# Side-chain variants of a minibinder against a Paenibacillaceae cupin

The target, a cupin type-2 domain-containing protein from Paenibacillaceae: MSGISAGTPFSLKNMIDIKPHRIASRPLSFEGLPGRDSAAPEWVLYAMAQDETISSETSPFAKLIHVLEGELHMLVDGSLSCLTEGTSLWVQADTWHEFAAPAGAKFLQIRL

The starting design, a 64-residue minibinder: MIERELIFPIGPHYSVVVLEIDGKNEYYLVDRDTGEVYKLPPNADVDFEDEVLYYDFKYLRERR

Modelled complex:
């Protein structure tokens, strides 16, 4: 219902919590930016409890992944990367990828 | 009567859809590629004001 207010500072990592045994999803919306345009980027905050995984197949959309807290392991076309707080990874369209959070993580995904 | 519908992406393939019907929440896993819909157990917390879903996936072990 509510979107992020223009002109008011906010903390992405404080908008979502890590809860035991859960994966959390928070799609973001912004004041003054309609969300119905399929060409617009999709912004989602995720929080993954320790030892959770998200499997994904290839997607026709490229993604930017940015880690806000904890540690995110990503397998991208067979290559494993360990992302720590403040690091990012660009995933091209039509590229296999999956997520694991052995110690828990919060991250932002922007799907283009 | 459906009072609210929220959609929470989980990977490129699935979404969790939360419907508020007559003051109660129902949860569905939707396969966006096939259109298949599976009703989920109510082992979730949803914050409708902030639009955040916290779902306990331990029960999906029983899906097969």
């Amino acid at each position: 219902m509510s979107g992020i207010s223009a002109g008011t500072p906010f903390s992405l990592k404080n908008m979502i919590d890590i809860k035991p045994h859960r994966i959390a999803s928070r799609p973001l919306s912004f004041e003054g930016l309609p969300g119905r345009d399929s060409a617009a980027p999709e912004w989602v905050l995720y929080a993954m409890a320790q030892d959770e995984t998200i499997s994904s197949e290839t997607s026709p959309f490229a993604k930017l992944i940015h880690v806000l807290e904890g540690e995110l392991h990503m397998l991208v076309d067979g290559s494993l990367s360990c992302l720590t707080e403040g690091t990012s990874l660009w995933v091209q369209a039509d590229t296999w990828h999956e997520f694991a959070a052995p110690a828990g993580a919060k991250f932002l995904q922007i799907r283009l | 009567m459906i009072e609210r519908e929220l959609i929470f992406p989980i990977g490129p393939h699935y979404s969790v859809v939360v419907l508020e019907i007559d003051g109660k929440n129902e949860y569905y896993l939707v396969d966006r590629d096939t259109g298949e819909v599976y009703k989920l157990p109510p082992n979730a917390d949803v914050d409708f004001e902030d639009e955040v879903l916290y779902y306990d996936f331990k029960y999906l072990r029983e899906r097969r």

The site centres on the target strand from Ile23 to Pro27. Binder Leu53 and Tyr55 pair with it through backbone hydrogen bonds to target Ser25 and Ile23, while binder Phe8 and Pro9 rest against target Pro27. Nearby, the target presents the basic side chains of Lys19, Arg22 and Arg26 and a polar loop from Ser55 to Ser59. All structures and binding changes here are computed, with none measured.

## Design 1: Asp45Trp

Asp45Trp reduces predicted binding. The binder's loop aspartate forms a salt bridge with target Arg22, which a bulky, neutral tryptophan cannot replace, and the variant has no reliable placement on the target. Either lost charge or added size could be responsible. The start remains the working design.

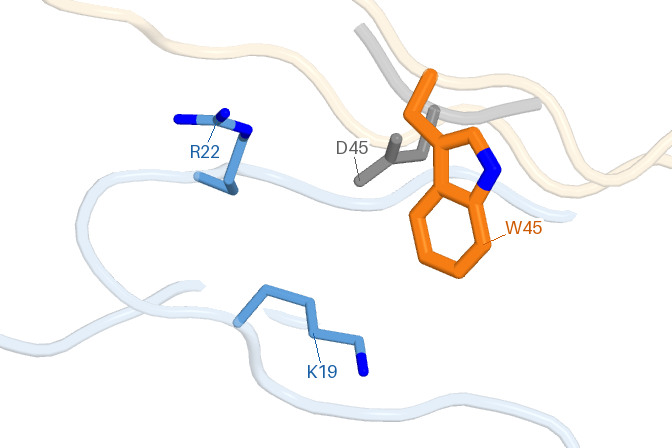
Asp45Trp near target Lys19 and Arg22, with the old side chain gray, the new one orange and target residues blue. Here and below, any dashes link polar atoms that lie close in one sampled model; only those that persist from model to model count as bonds in the text.

## Design 2: Leu53Ala

With Leu53Ala, the modelled interaction gets weaker. Leu53 bonds to target Ser25 through backbone atoms that alanine also has, yet the binding mode becomes uncertain. Leucine may help hold the pairing strand in shape, and it stays.

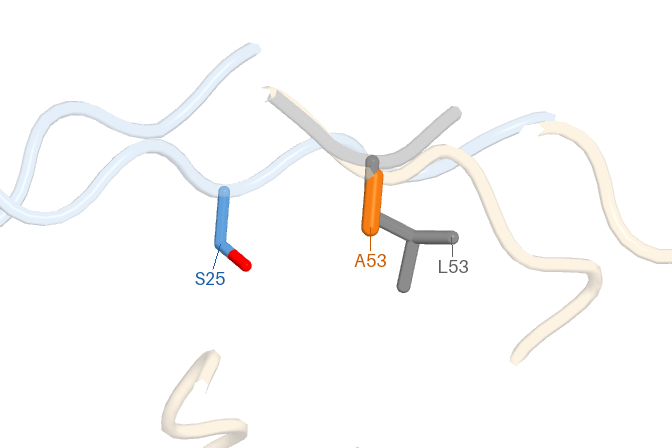
Leu53Ala beside target Ser25.

## Design 3: Ile10Leu

Predicted affinity is lower for Ile10Leu, so the mutation is dropped. This loop isoleucine only grazes target Ser25 and Tyr46, and the leucine variant cannot be placed with confidence. Such slight contact does not explain the loss.

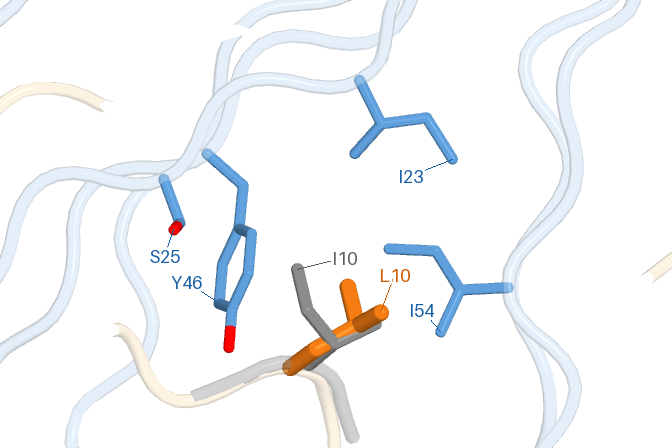
Ile10Leu with target Ile23, Ser25, Tyr46 and Ile54.

## Design 4: Tyr55Glu

Tyr55Glu weakens the modelled interaction and is set aside. The tyrosine's backbone pairs with target Ile23, whereas the glutamate variant settles into no dependable arrangement. A charge probably sits poorly beside that hydrophobic target residue.

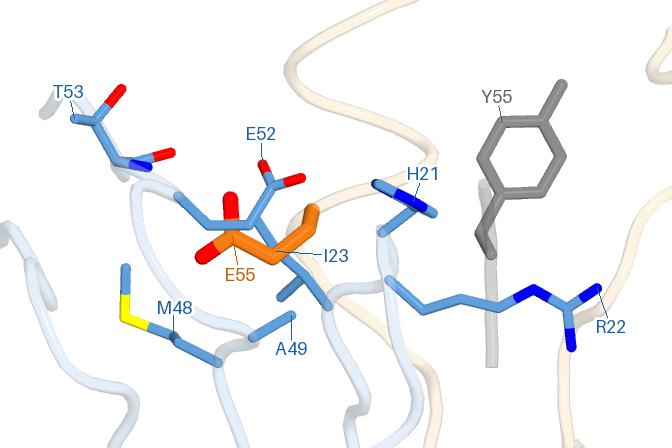
Tyr55Glu, overlaid on the earlier design's pose, near target Arg22, Ile23 and Glu52.

## Design 5: Tyr54Gln

Predicted binding is greatly reduced by Tyr54Gln. From the pairing strand, Tyr54 lies against target Asp17, Lys19 and Ala24 and hydrogen-bonds to the Asp17 backbone. Glutamine can also donate hydrogen bonds but yields no trustworthy complex, suggesting that the broad ring matters. Tyrosine is retained.

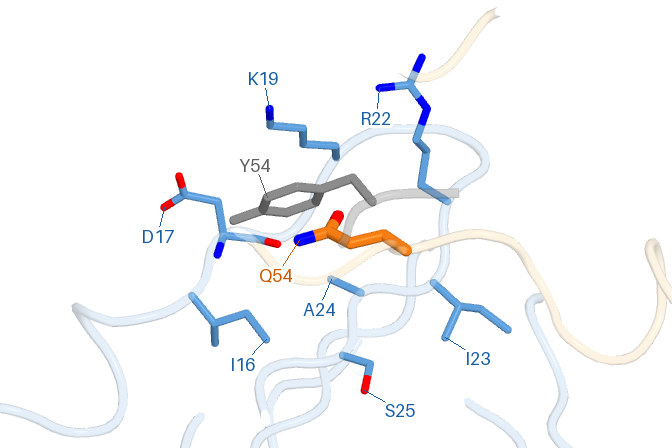
Tyr54Gln, overlaid on the earlier design's pose, among target Asp17, Lys19 and Ala24.

## Design 6: Pro12Asp

Pro12Asp improves predicted binding. The loop proline simply touches target Ser59. Aspartate keeps that contact, forms a salt bridge with target Lys63 and makes a backbone hydrogen bond to target Glu57, despite their like charges. The backbone of binder Gly11 also gains a bond to target Tyr46. The benefit could come from the charge or from freeing a backbone that proline constrains. This becomes the working design.

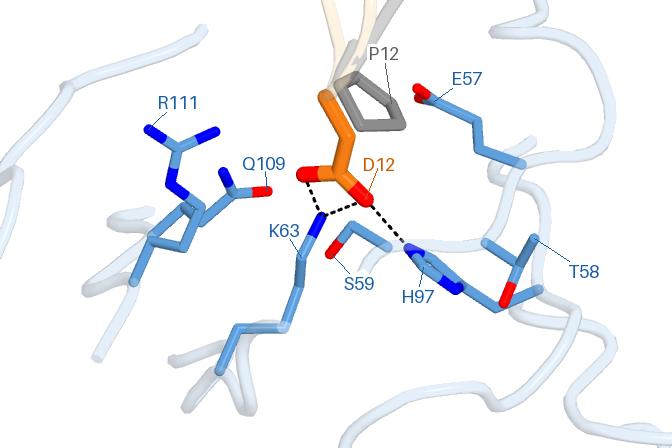
Pro12Asp with target Glu57, Ser59, Lys63 and Arg111.

## Design 7: Tyr55Phe

Predicted affinity is higher with Tyr55Phe, which is carried forward. Removing the hydroxyl preserves the backbone pairing with target Ile23, and the differences appear elsewhere. Binder Asp12 and His13 gain hydrogen bonds to the backbone of target Thr58 and Ser56, and binder Asp47 gains a salt bridge to target Arg22, while some packing is lost. The effect may therefore be an indirect adjustment of fit.

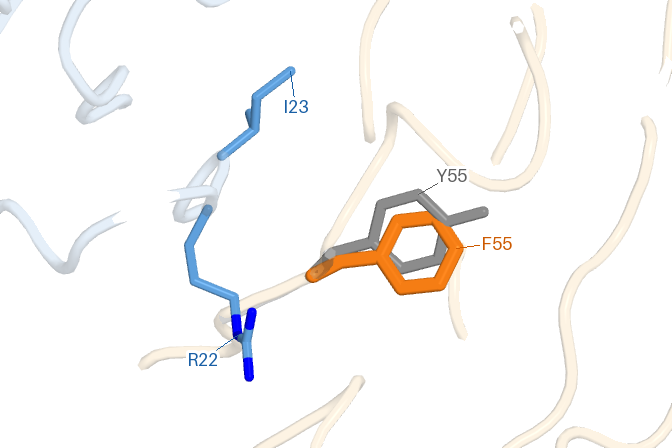
Tyr55Phe beside target Arg22 and Ile23.

## Design 8: Phe57Tyr

Phe57Tyr leaves predicted binding essentially unchanged. Either ring at this loop position leans on target Ile23, and tyrosine also reaches target Thr53 and Ile54. Elsewhere contacts are traded, with binder Pro9 moving from target Pro27 to Pro41. The wider reach brings no clear advantage, so Phe57 stays.

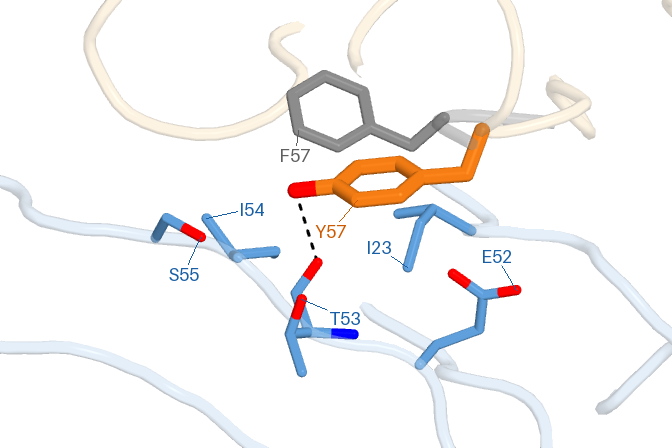
Phe57Tyr with target Ile23, Thr53 and Ile54.

## Design 9: Tyr54Arg

The modelled interaction gets much weaker with Tyr54Arg, and the mutation is rejected. Arginine still lies against target Lys19, Arg22 and Ala24, but loses tyrosine's packing and hydrogen bond with target Asp17. The salt bridge from binder Glu49 to target Lys19 also disappears. A positive charge among basic neighbours plausibly adds to the cost of losing the ring.

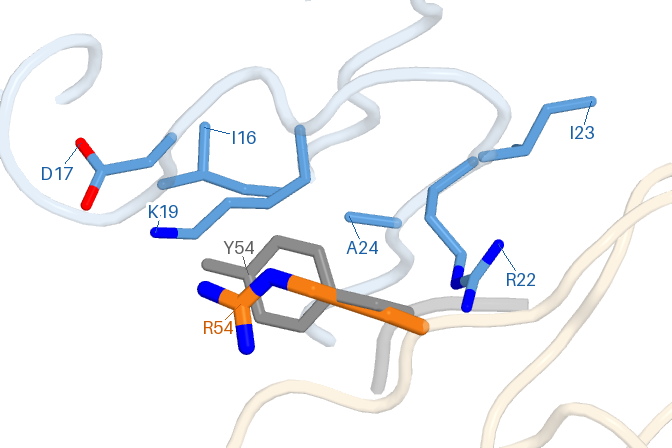
Tyr54Arg among target Asp17, Lys19, Arg22 and Ala24.

## Design 10: Asp12Gln

Asp12Gln gives about the same predicted affinity. In the working design, Asp12 has salt bridges to target Lys63 and Arg111. Glutamine gives these up, keeps the backbone bond to target Glu57 and touches target Ser59. The earlier gain may thus owe more to replacing proline with a polar residue than to charge. Asp12 remains.

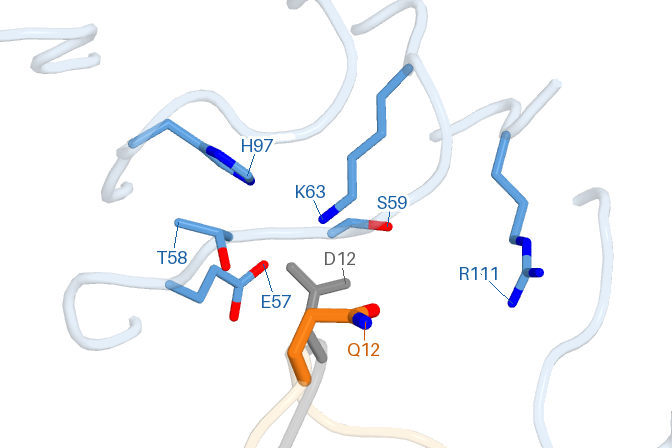
Asp12Gln with target Glu57, Ser59, Lys63 and Arg111.

## Design 11: Glu49Arg

Predicted binding is roughly unchanged by Glu49Arg. This strand position swaps a salt bridge with target Lys19 for a like-charge approach, and binder Asp47 and Arg61 lose their bridges to target Arg22 and Glu52. The contacts do not account for this tolerance, though salt bridges exposed to water often contribute little. The working design keeps Glu49.

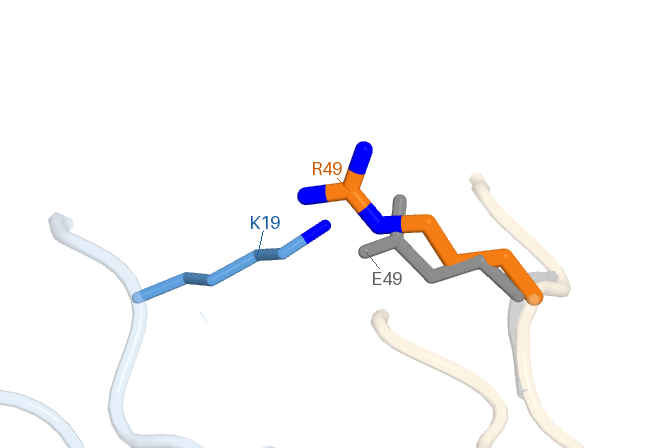
Glu49Arg beside target Lys19.

## Design 12: Arg32Pro

Arg32Pro lowers predicted affinity and is not kept. The loop arginine sits near target Arg111, and proline removes that apparent repulsion without making a lasting contact of its own. Binder Asp12 also loses its bond to the target Thr58 backbone. Proline may distort the binder enough to outweigh any electrostatic relief.

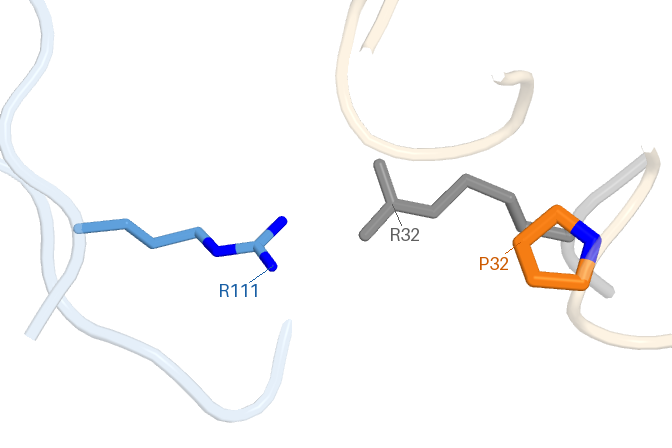
Arg32Pro near target Arg111.

## Design 13: Gly11Ser

With Gly11Ser, the modelled interaction gets stronger. Glycine's backbone bond to target Tyr46 gives way to a hydrogen bond from serine to target Glu57. Binder Asp12 gains a bond to target His97, although the loop loses bonds to the backbone of target Ser56 and Thr58. A small hydroxyl donor seems to suit the nearby carboxylate. Ser11 joins the working design.

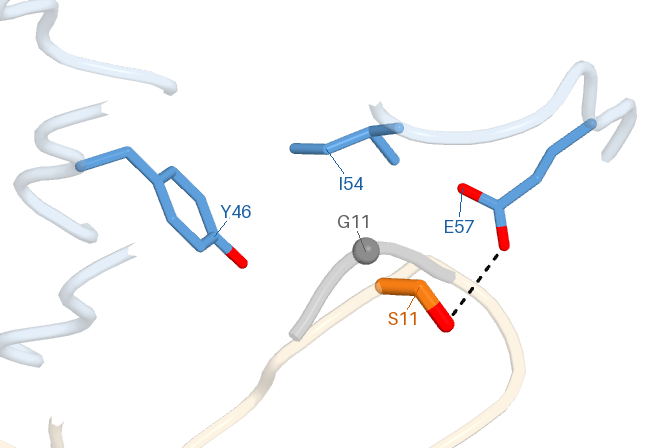
Gly11Ser with target Tyr46, Ile54 and Glu57.

## Design 14: Tyr54Glu

Predicted affinity is far lower for Tyr54Glu. Tyrosine now rests on target Lys19, Arg22 and Ala24, so an acid might look complementary, but no convincing complex emerges. Neutral, positive and negative replacements all fare badly, which points to aromatic packing as the requirement. Tyr54 stays.

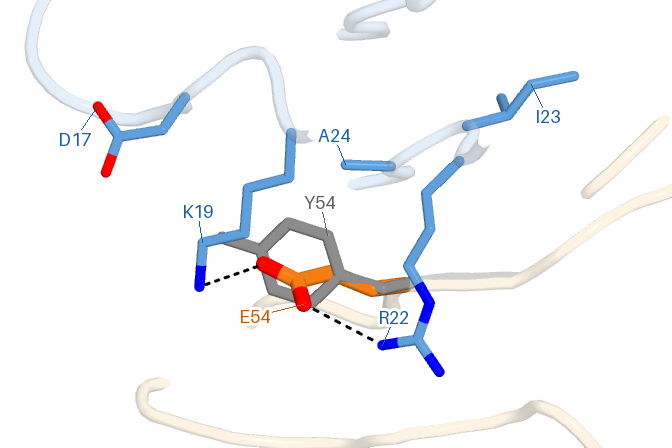
Tyr54Glu among target Asp17, Lys19, Arg22 and Ala24.

## Design 15: Arg64His

Arg64His reduces predicted binding and is discarded. The binder's terminal arginine makes backbone-to-backbone hydrogen bonds with target Ser56 and Thr58, whereas histidine has no persistent hold on the target. New packing by binder Phe57 on target Ile23 and Ile54 apparently does not compensate.

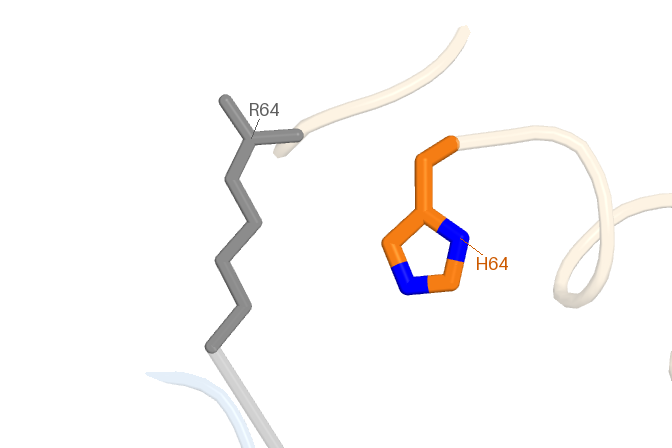
Arg64His, with the old binder overlaid on the new pose and no target residue close enough to draw.

## Design 16: Phe55Glu

Phe55Glu makes the modelled interaction much weaker. Phenylalanine both pairs with and packs against target Ile23, while glutamate leaves the binder's position unresolved. As with Tyr55Glu, a hydrophobic, strand-favoring residue appears to suit this spot better than an acid. Phe55 is retained.

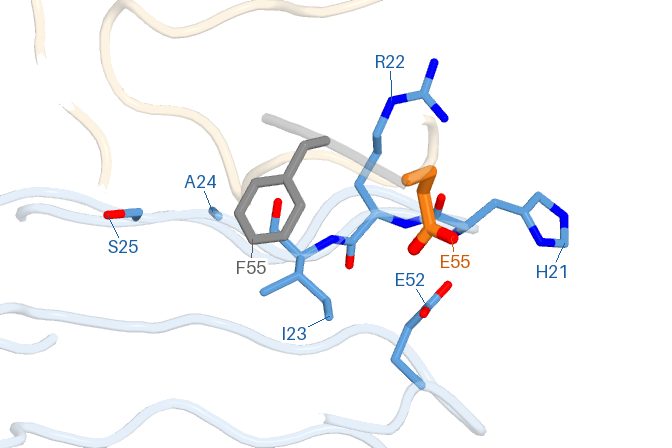
Phe55Glu, overlaid on the earlier design's pose, near target Arg22, Ile23 and Glu52.

## Design 17: Ile10Pro

Predicted binding is sharply reduced with Ile10Pro, so isoleucine stays. It only brushes target Tyr46, yet the proline variant has no well-defined binding mode. Since leucine also does worse, isoleucine's particular shape may organize the loop carrying binder Ser11 and Asp12.

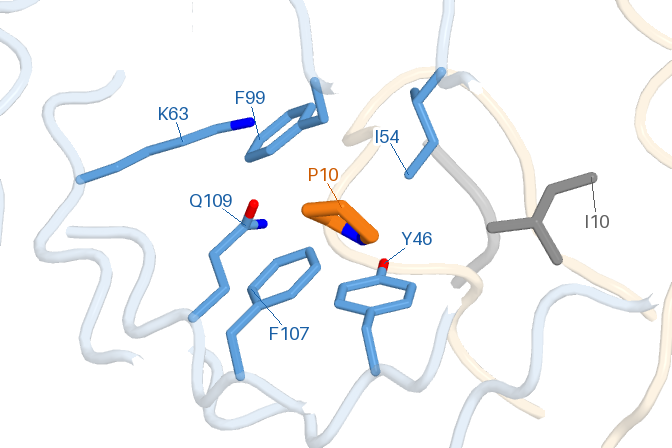
Ile10Pro, overlaid on the earlier design's pose, with target Tyr46, Ile54 and Lys63.

## Design 18: Arg64Val

Arg64Val gives lower predicted affinity and is not adopted. Like histidine, valine fails to maintain the backbone bonds to target Ser56 and Thr58. Binder Ser11 also loses its bond to target Glu57 as that loop's contacts rearrange. The arginine side chain may help position the tail, though the contacts do not show how.

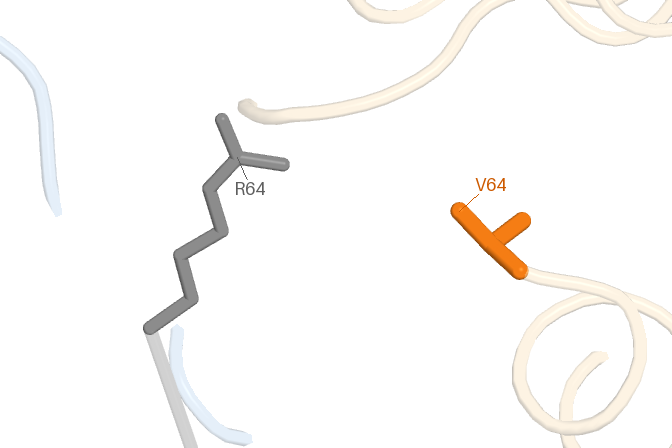
Arg64Val, with the old binder overlaid on the new pose and no target residue close enough to draw.

## The best design and what the target wants

The best of the series is Design 13, Gly11Ser/Pro12Asp/Tyr55Phe, with a confidently modelled interface and much higher predicted affinity than the start.

Its sequence: MIERELIFPISDHYSVVVLEIDGKNEYYLVDRDTGEVYKLPPNADVDFEDEVLYFDFKYLRERR

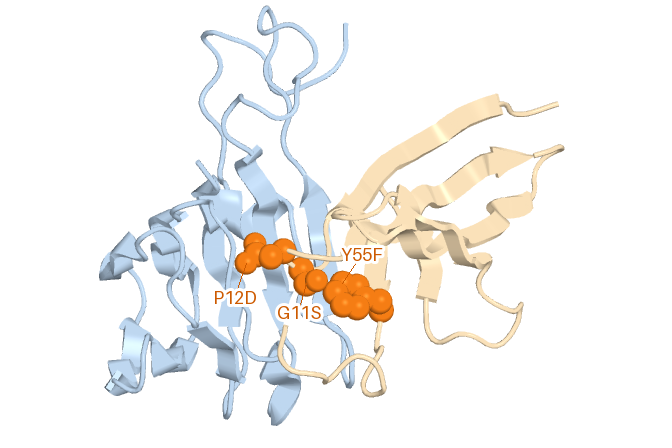
The whole final complex, with the target pale blue, the binder pale orange and the Gly11Ser/Pro12Asp/Tyr55Phe side chains as orange spheres.

The predictions favor a binder strand paired with target Ile23 and Ser25, carrying leucine at 53, tyrosine at 54 to cover target Lys19, Arg22 and Ala24, and phenylalanine at 55 beside target Ile23. They also favor a polar loop facing target Glu57, with serine at binder position 11 and aspartate or glutamine at 12, preceded by isoleucine at 10. Binder Arg32, Asp45 and Arg64 are each preferred to the replacements tried, while position 49 tolerates a charge reversal and 57 accepts phenylalanine or tyrosine.

By the same predictions, the changes to avoid in the binder are removing the ring at 54, placing an acid at 55 and introducing proline at 10 or 32. Residues that meet the target only lightly or through their backbone also deserve care, because their side chains may hold the interface in shape.